Mutating a minibinder against a DNA methyltransferase 3B-like protein

The starting design is an 84-residue minibinder that rests on its target through two helices and the neighboring loops. The target is DNA (cytosine-5)-methyltransferase 3B-like from Clupeocephala, possibly just one domain of it.

Target sequence: SQTEESSPISKPTPRNRRKHVYTDGKGFLRGELIWGKVKGFSWWPGMVTPWKSKTSPPGMRRVEWFGDGMFSESYTEGLMVFSAFNKCFCKNSYASLPVYKEAIYQIIELAGERCGKSFSGKGGTKEKELKLMLDWASEGFLPSGPEGFLPP

Starting design: MRRRRDYRLPIFQALLDGDFGDLERRPDSPSRFDLRNPDDVIELALQLIRYYGNNILNAEDEEDREEYEEYFELALAALERARQ

Backbone model:
Amino acid sequence: SQTEESSPISKPTPRNRRKHVYTDGKGFLRGELIWGKVKGFSWWPGMVTPWKSKTSPPGMRRVEWFGDGMFSESYTEGLMVFSAFNKCFCKNSYASLPVYKEAIYQIIELAGERCGKSFSGKGGTKEKELKLMLDWASEGFLPSGPEGFLPP
Amino acid sequence: MRRRRDYRLPIFQALLDGDFGDLERRPDSPSRFDLRNPDDVIELALQLIRYYGNNILNAEDEEDREEYEEYFELALAALERARQ
């Protein structure tokens, strides 16, 4: 809750937000969780990751793909914010393609970590953990919401 | 916009083409698949065979079915290469 006592004098100076933003004005922060359009599949979960290069072409992002563990460069037109979970998540792929299911597990686990959310409660199986994770994502990532998994 | 042809996931691109060249991987990646390990290649190929096989059976659009058939055949070839 927003307790009113904190003086602006102790203001945070969030320099890190500028380091996450690309200058091309096309969105998708460094470290942002995303969906990417990939040939032969539904939207696939990934993360925007900087590699050594300081100069990326306008409108392109380097993406690490969950499940895959490898990188490619994607146009921003082929990306969606991760919070668009209900639009991008594919139930059929989740049920029929184990590497997709693993990718979904990985991205929700990281989102949860950023939000301070844990799914490994008392003695549950991985399947119960996954169900809790899918419920959390499909219900809007409460209580923190999508802002909670923005890159730190 | 003119389209690129690099929308396929790198792991599946390499698997289907049979070219495991310079695949870039984060050193601490949580991925459990190593394409230099034949058992992992076999597992991924089998996953794609089952996935595209199911898509072929459920396809209502002939164009989609033909695409799934293409990927299905590529996955079969990848499996065969991995088994020697």
């Amino acid at each position: 809750s927003q307790t009113e006592e904190s003086s602006p004098i102790s203001k945070p100076t969030p320099r890190n937000r500028r380091k996450h933003v690309y200058t091309d004005g096309k969105g998708f922060l460094r470290g942002e969780l995303i969906w990417g359009k990939v040939k032969g599949f539904s939207w696939w979960p990934g993360m925007v990751t900087p590699w050594k290069s300081k100069t990326s072409p306008p409108g392109m992002r380097r993406v690490e793909w969950f499940g895959d563990g490898m990188f490619s460069e994607s146009y921003t037109e082929g990306l969606m914010v991760f919070s668009a979970f209900n639009k991008c998540f594919c139930k059929n792929s989740y049920a029929s393609l184990p590497v997709y299911k693993e990718a979904i597990y990985q991205i929700i686990e990281l989102a949860g970590e950023r939000c301070g959310k844990s799914f490994s409660g008392k003695g549950g199986t991985k399947e119960k953990e996954l169900k809790l994770m899918l419920d959390w994502a499909s219900e809007g990532f409460l209580p923190s919401g999508p802002e909670g998994f923005l890159p730190p | 916009m003119r389209r690129r042809r690099d929308y396929r996931l790198p792991i599946f691109q390499a698997l289907l083409d049979g070219d495991f060249g310079d695949l870039e991987r984060r050193p601490d990646s949580p991925s459990r698949f190593d394409l230099r390990n034949p058992d992992d290649v076999i597992e991924l190929a089998l996953q794609l065979i089952r996935y595209y096989g199911n898509n072929i059976l459920n396809a209502e659009d002939e164009e989609d079915r033909e695409e799934y058939e293409e990927y299905f055949e590529l996955a079969l070839a990848a499996l065969e290469r991995a088994r020697q």

The binder's L9 lies against the target's V38, W44 and W65, while its F12, L48, Y51 and Y52 gather around target F41. Binder I11 and S31 hydrogen-bond to target D68. All structures and outcomes here come from evaluating computer models, not from measurement. Each step mutates the parent sequence, the best design so far, and is compared with it.

The first step is F12→Y + R25→E. Binder F12 sits against target F41 and V99, and R25 grazes target D68 through F71. The variant ranks lower. Y12 adds contact with target W44 and L97 and a hydrogen bond to the V99 backbone, but the binder shifts and loses hydrogen bonds to target K39 and D68. Neither mutation can be blamed individually.

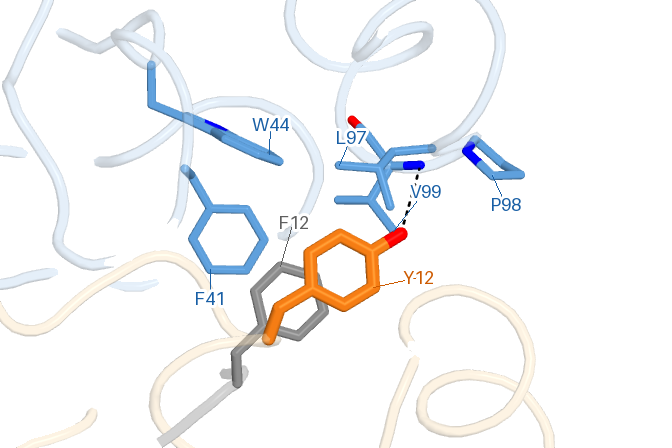
F12→Y near target F41, W44 and V99, with the old side chain gray, the new one orange and target residues blue. Each close-up shows one of several predicted models, with close polar atoms joined by dashes; only those that persist from model to model count as bonds in the text.

In R4→L + S31→D, binder R4 only brushes target Y75, whereas S31 hydrogen-bonds to the backbone of target G67 and D68. Binding is predicted to be weaker. Neither replacement holds a contact, and binder I11 loses its bond to D68. Aspartate cannot donate a hydrogen bond as serine does and may be repelled by D68, though R4→L could also contribute.

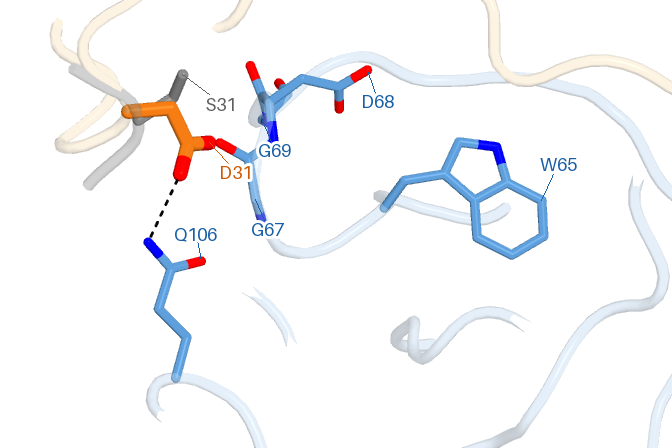
S31→D beside target G67 and D68.

Q47→L + Y52→M alters the second helix. Binder Q47 touches target P98 and bonds to the V99 backbone; Y52 touches target F41 and bonds to the G40 backbone. This pair ranks far lower, and the model cannot place the binder reliably. Removing both polar groups may leave the helix poorly anchored.

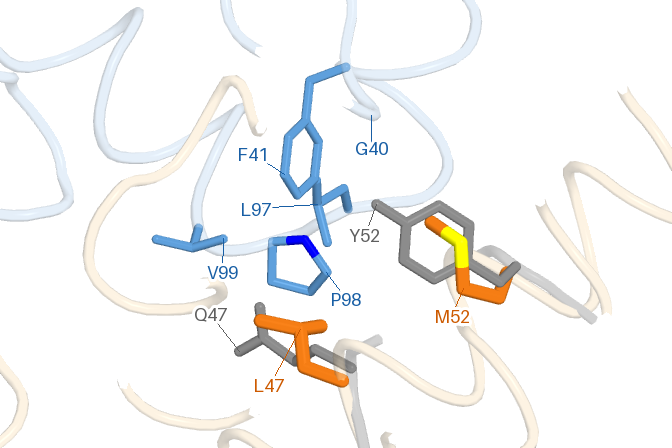
Q47→L + Y52→M, overlaid on the parent pose, near target G40, F41, P98 and V99.

Y51→T replaces a binder ring that lies against target F41, S93 and L97 and hydrogen-bonds to S93. The variant is predicted to bind much more weakly. T51 reaches only F41, and binder hydrogen bonds to target D68 also disappear. Threonine has a hydroxyl but is probably too short to span this surface.

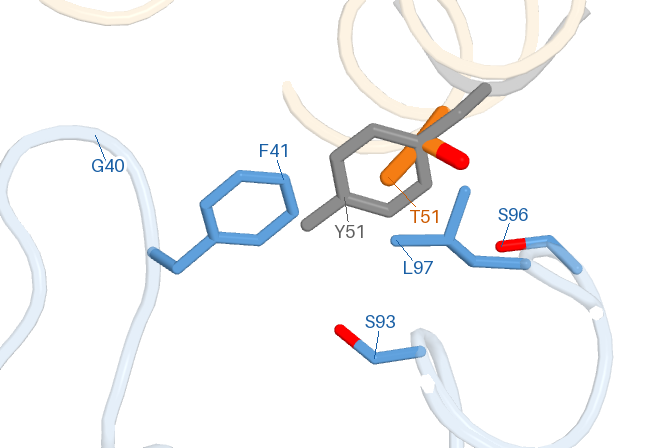
Y51→T near target F41, S93 and L97.

Binder L23 rests on target M70, and L23→I changes its branching. The ranking is essentially unchanged, so the parent sequence stays. I23 still meets M70, suggesting that either hydrophobic shape serves.

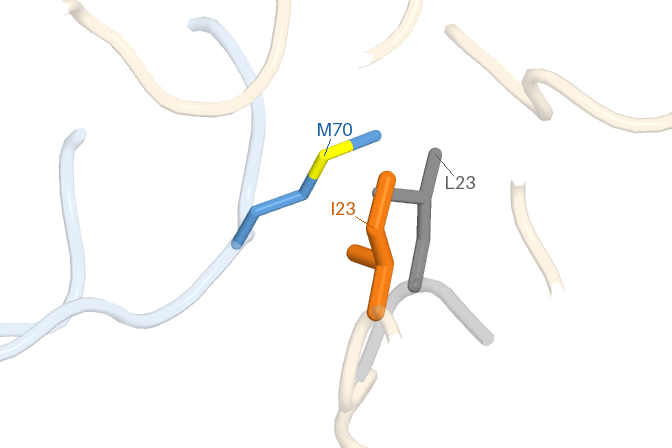
L23→I beside target M70.

L9→V shortens the binder side chain lying among target V38, W44 and W65. The design ranks lower. Valine keeps V38 and W44 but loses W65, so leucine's reach appears to matter.

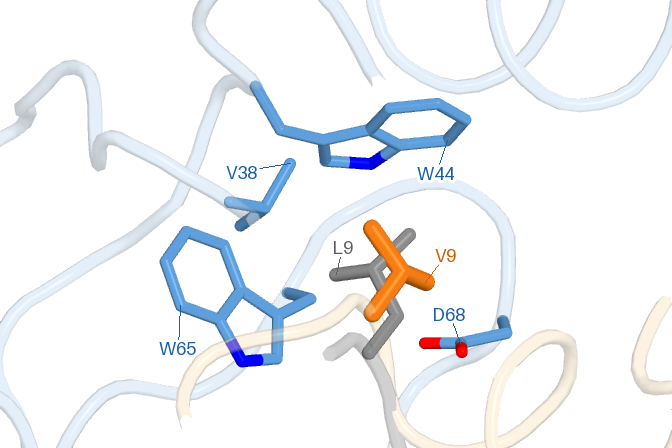
L9→V among target V38, W44 and W65.

R25→V changes the binder arginine that skims target D68, G69, M70 and F71. Weaker binding is predicted, although V25 settles against M70. The contacts explain little here. A positive charge near D68 may help, which would also fit the earlier variant containing R25→E.

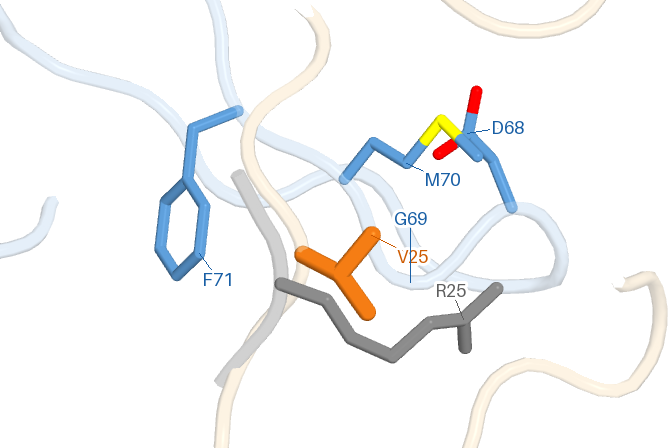
R25→V near target D68, M70 and F71.

L9→K puts a charge in place of the binder leucine touching target V38, W44 and W65. It ranks below the parent sequence. K9 leaves V38 and W44 and only grazes target W65 and M70 through S72, while binder Y7 loses its backbone bond to target K39. This hydrophobic patch seems to suit lysine poorly.

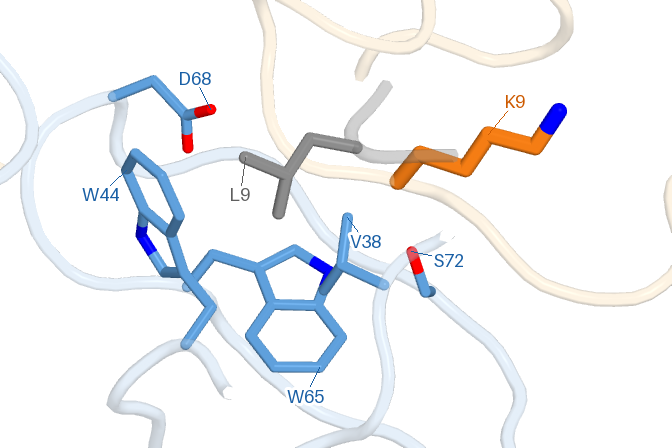
L9→K near target V38, W44, W65 and S72.

Y51→L offers a purely hydrophobic substitute for the binder tyrosine on target F41, S93 and L97. Predicted binding is far weaker, and no dependable binding arrangement emerges. Together with the threonine result, this suggests that the site needs tyrosine's long ring, its well-placed hydroxyl, or both.

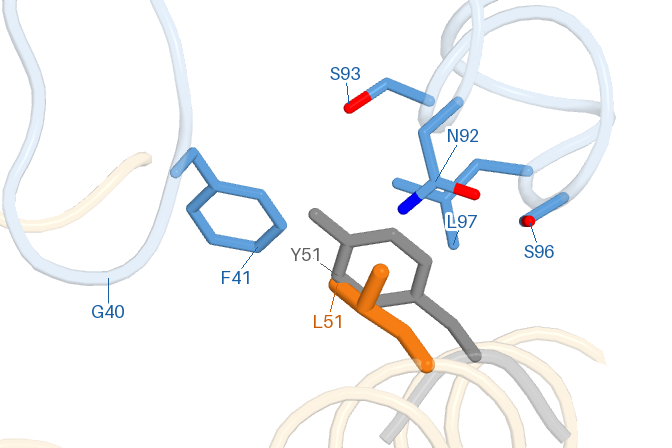
Y51→L near target F41, S93 and L97.

L9→I + F12→H changes both the binder leucine on target V38, W44 and W65 and the phenylalanine on target F41 and V99. The variant ranks much lower. H12 keeps both partners, but I9 leaves its patch and makes a backbone hydrogen bond to target S72. Isoleucine's shape and histidine's polarity are both plausible causes.

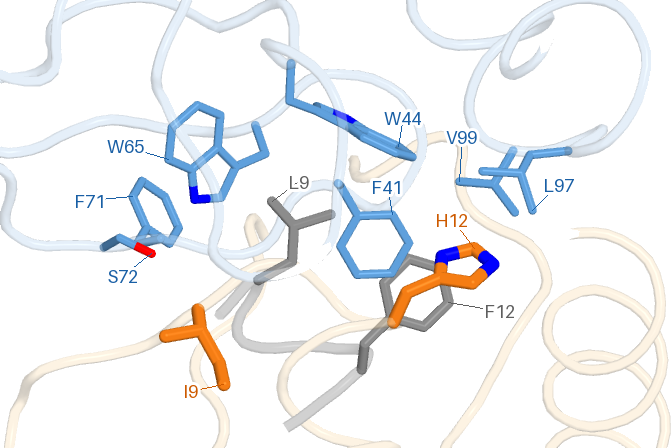
L9→I + F12→H near target F41, W44, W65, S72 and V99.

P30→R replaces a binder loop proline that lightly touches target Q106. The variant is predicted to bind more tightly and becomes the parent sequence. R30 has no persistent target contact, but nearby binder R32 gains a salt bridge to target E102. Removing the rigid proline may let the loop adjust, and positive charge may suit this acidic region.

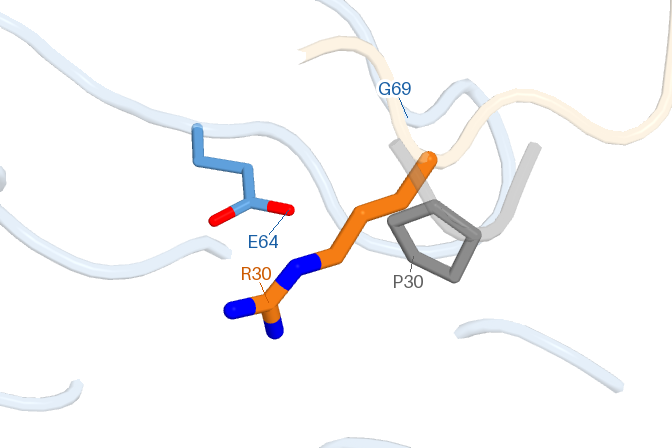
P30→R near target E64 and G69, with the earlier binder overlaid on the new pose.

Y7→D removes a binder ring that now lies against target E73 and S74, at a position whose backbone pairs with target K39. The variant ranks about level and is not kept. D7 loses the ring contacts but retains the backbone bond, which may be what matters most in this pose.

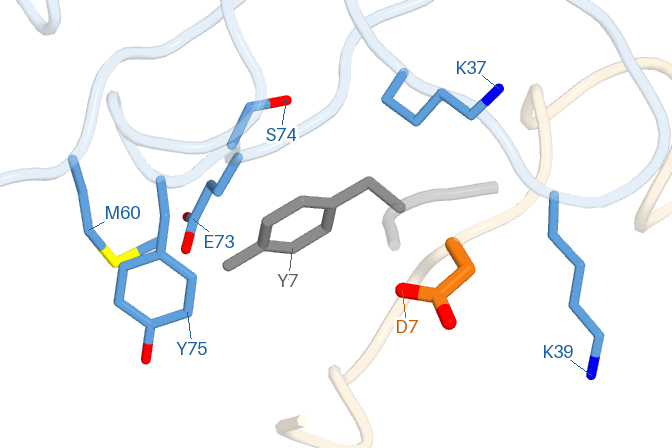
Y7→D near target K39, E73 and S74.

F12→Y is now tried alone, on the binder ring touching target F41 and V99. Predicted binding hardly changes, and the parent sequence stands. Y12 keeps F41 but loses V99, and binder S31 loses its bond to target D68. The hydroxyl seems tolerated, which points toward R25→E as the liability in the first step, although the parent differed.

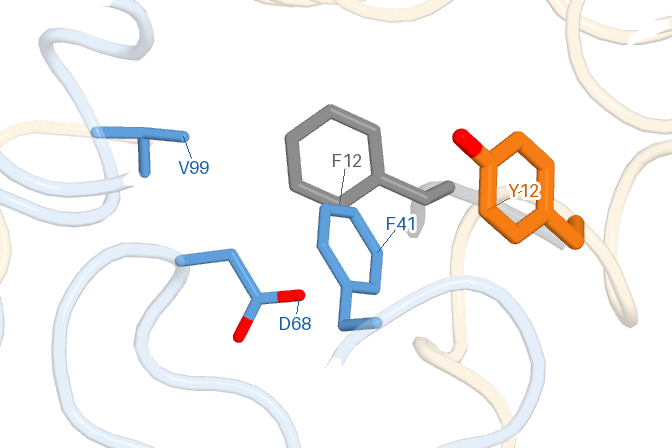
F12→Y near target F41, D68 and V99.

F12→W places a larger binder ring at that same site on target F41 and V99. It ranks far lower. W12 touches only F41, and binder Y7 loses its backbone bond to target K39. Since tyrosine gave up V99 without a penalty, tryptophan's bulk is the likelier problem.

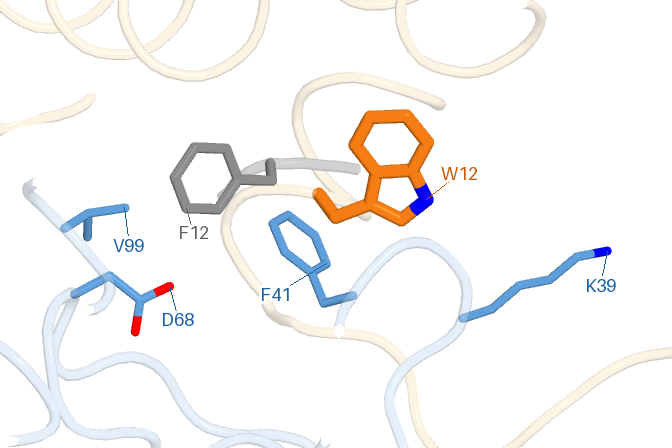
F12→W near target K39, F41 and V99.

In D6→S + E24→D, binder D6 is in light contact with target K37 and K39, and E24 now just grazes target M70. The pair is predicted to bind more weakly, even though D24 forms salt bridges with target K52 and R62 and touches F71. Losing D6's negative charge near the lysines may outweigh those gains, but the effects cannot be separated.

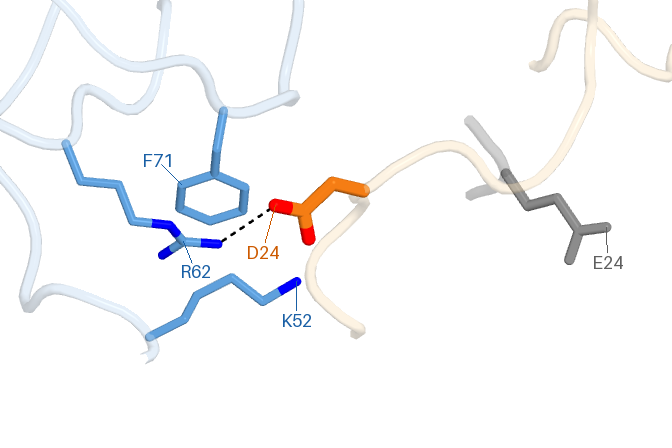
E24→D near target K52, R62 and F71, with the earlier binder overlaid on the new pose.

I11→R + D28→S changes binder I11, which touches target D68 and bonds to it through the backbone, and D28, which has no lasting contact. The variant ranks much higher, and both mutations are kept. R11 preserves the D68 contacts and also touches target M70, while S28 brushes target G69. Binder R5 and Y7 gain backbone bonds to target S74 and K37, respectively. Both mutations make the binder more positive, plausibly suiting target E64 and D68, but neither can be credited alone.

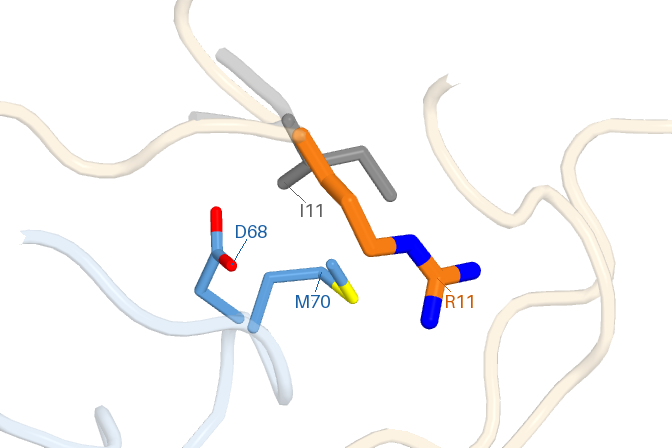
I11→R beside target D68 and M70.

The best design therefore carries P30→R + I11→R + D28→S and is predicted to bind far more tightly than the starting design. In its confidently modelled interface, binder R30 now forms a salt bridge with target E64.

Final design: MRRRRDYRLPRFQALLDGDFGDLERRPSSRSRFDLRNPDDVIELALQLIRYYGNNILNAEDEEDREEYEEYFELALAALERARQ

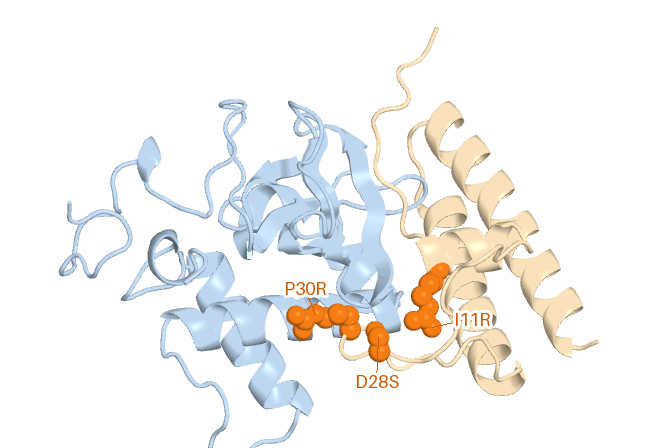
The final complex, with the target pale blue, the binder pale orange and the mutated side chains as orange spheres.

The predictions favor a closely fitted hydrophobic center. They prefer leucine at binder position 9, against target V38, W44 and W65, and phenylalanine at 12, against target F41 and V99, with tyrosine tolerated there. Binder position 51 calls for tyrosine, which spans target F41 and L97 and bonds to S93. Binder Q47, Y52 and S31, whose side chains bond to the target backbone, are best retained, though each was changed only in a pair.

Around that center, the predictions favor arginine at binder positions 25 and 30, and arginine at 11 together with serine at 28, near the target's acidic E64 and D68. Binder positions 7 and 23 accepted the substitutions tried. The changes to avoid are valine or lysine at 9, tryptophan at 12, smaller side chains at 51 and, probably, added negative charge near target D68.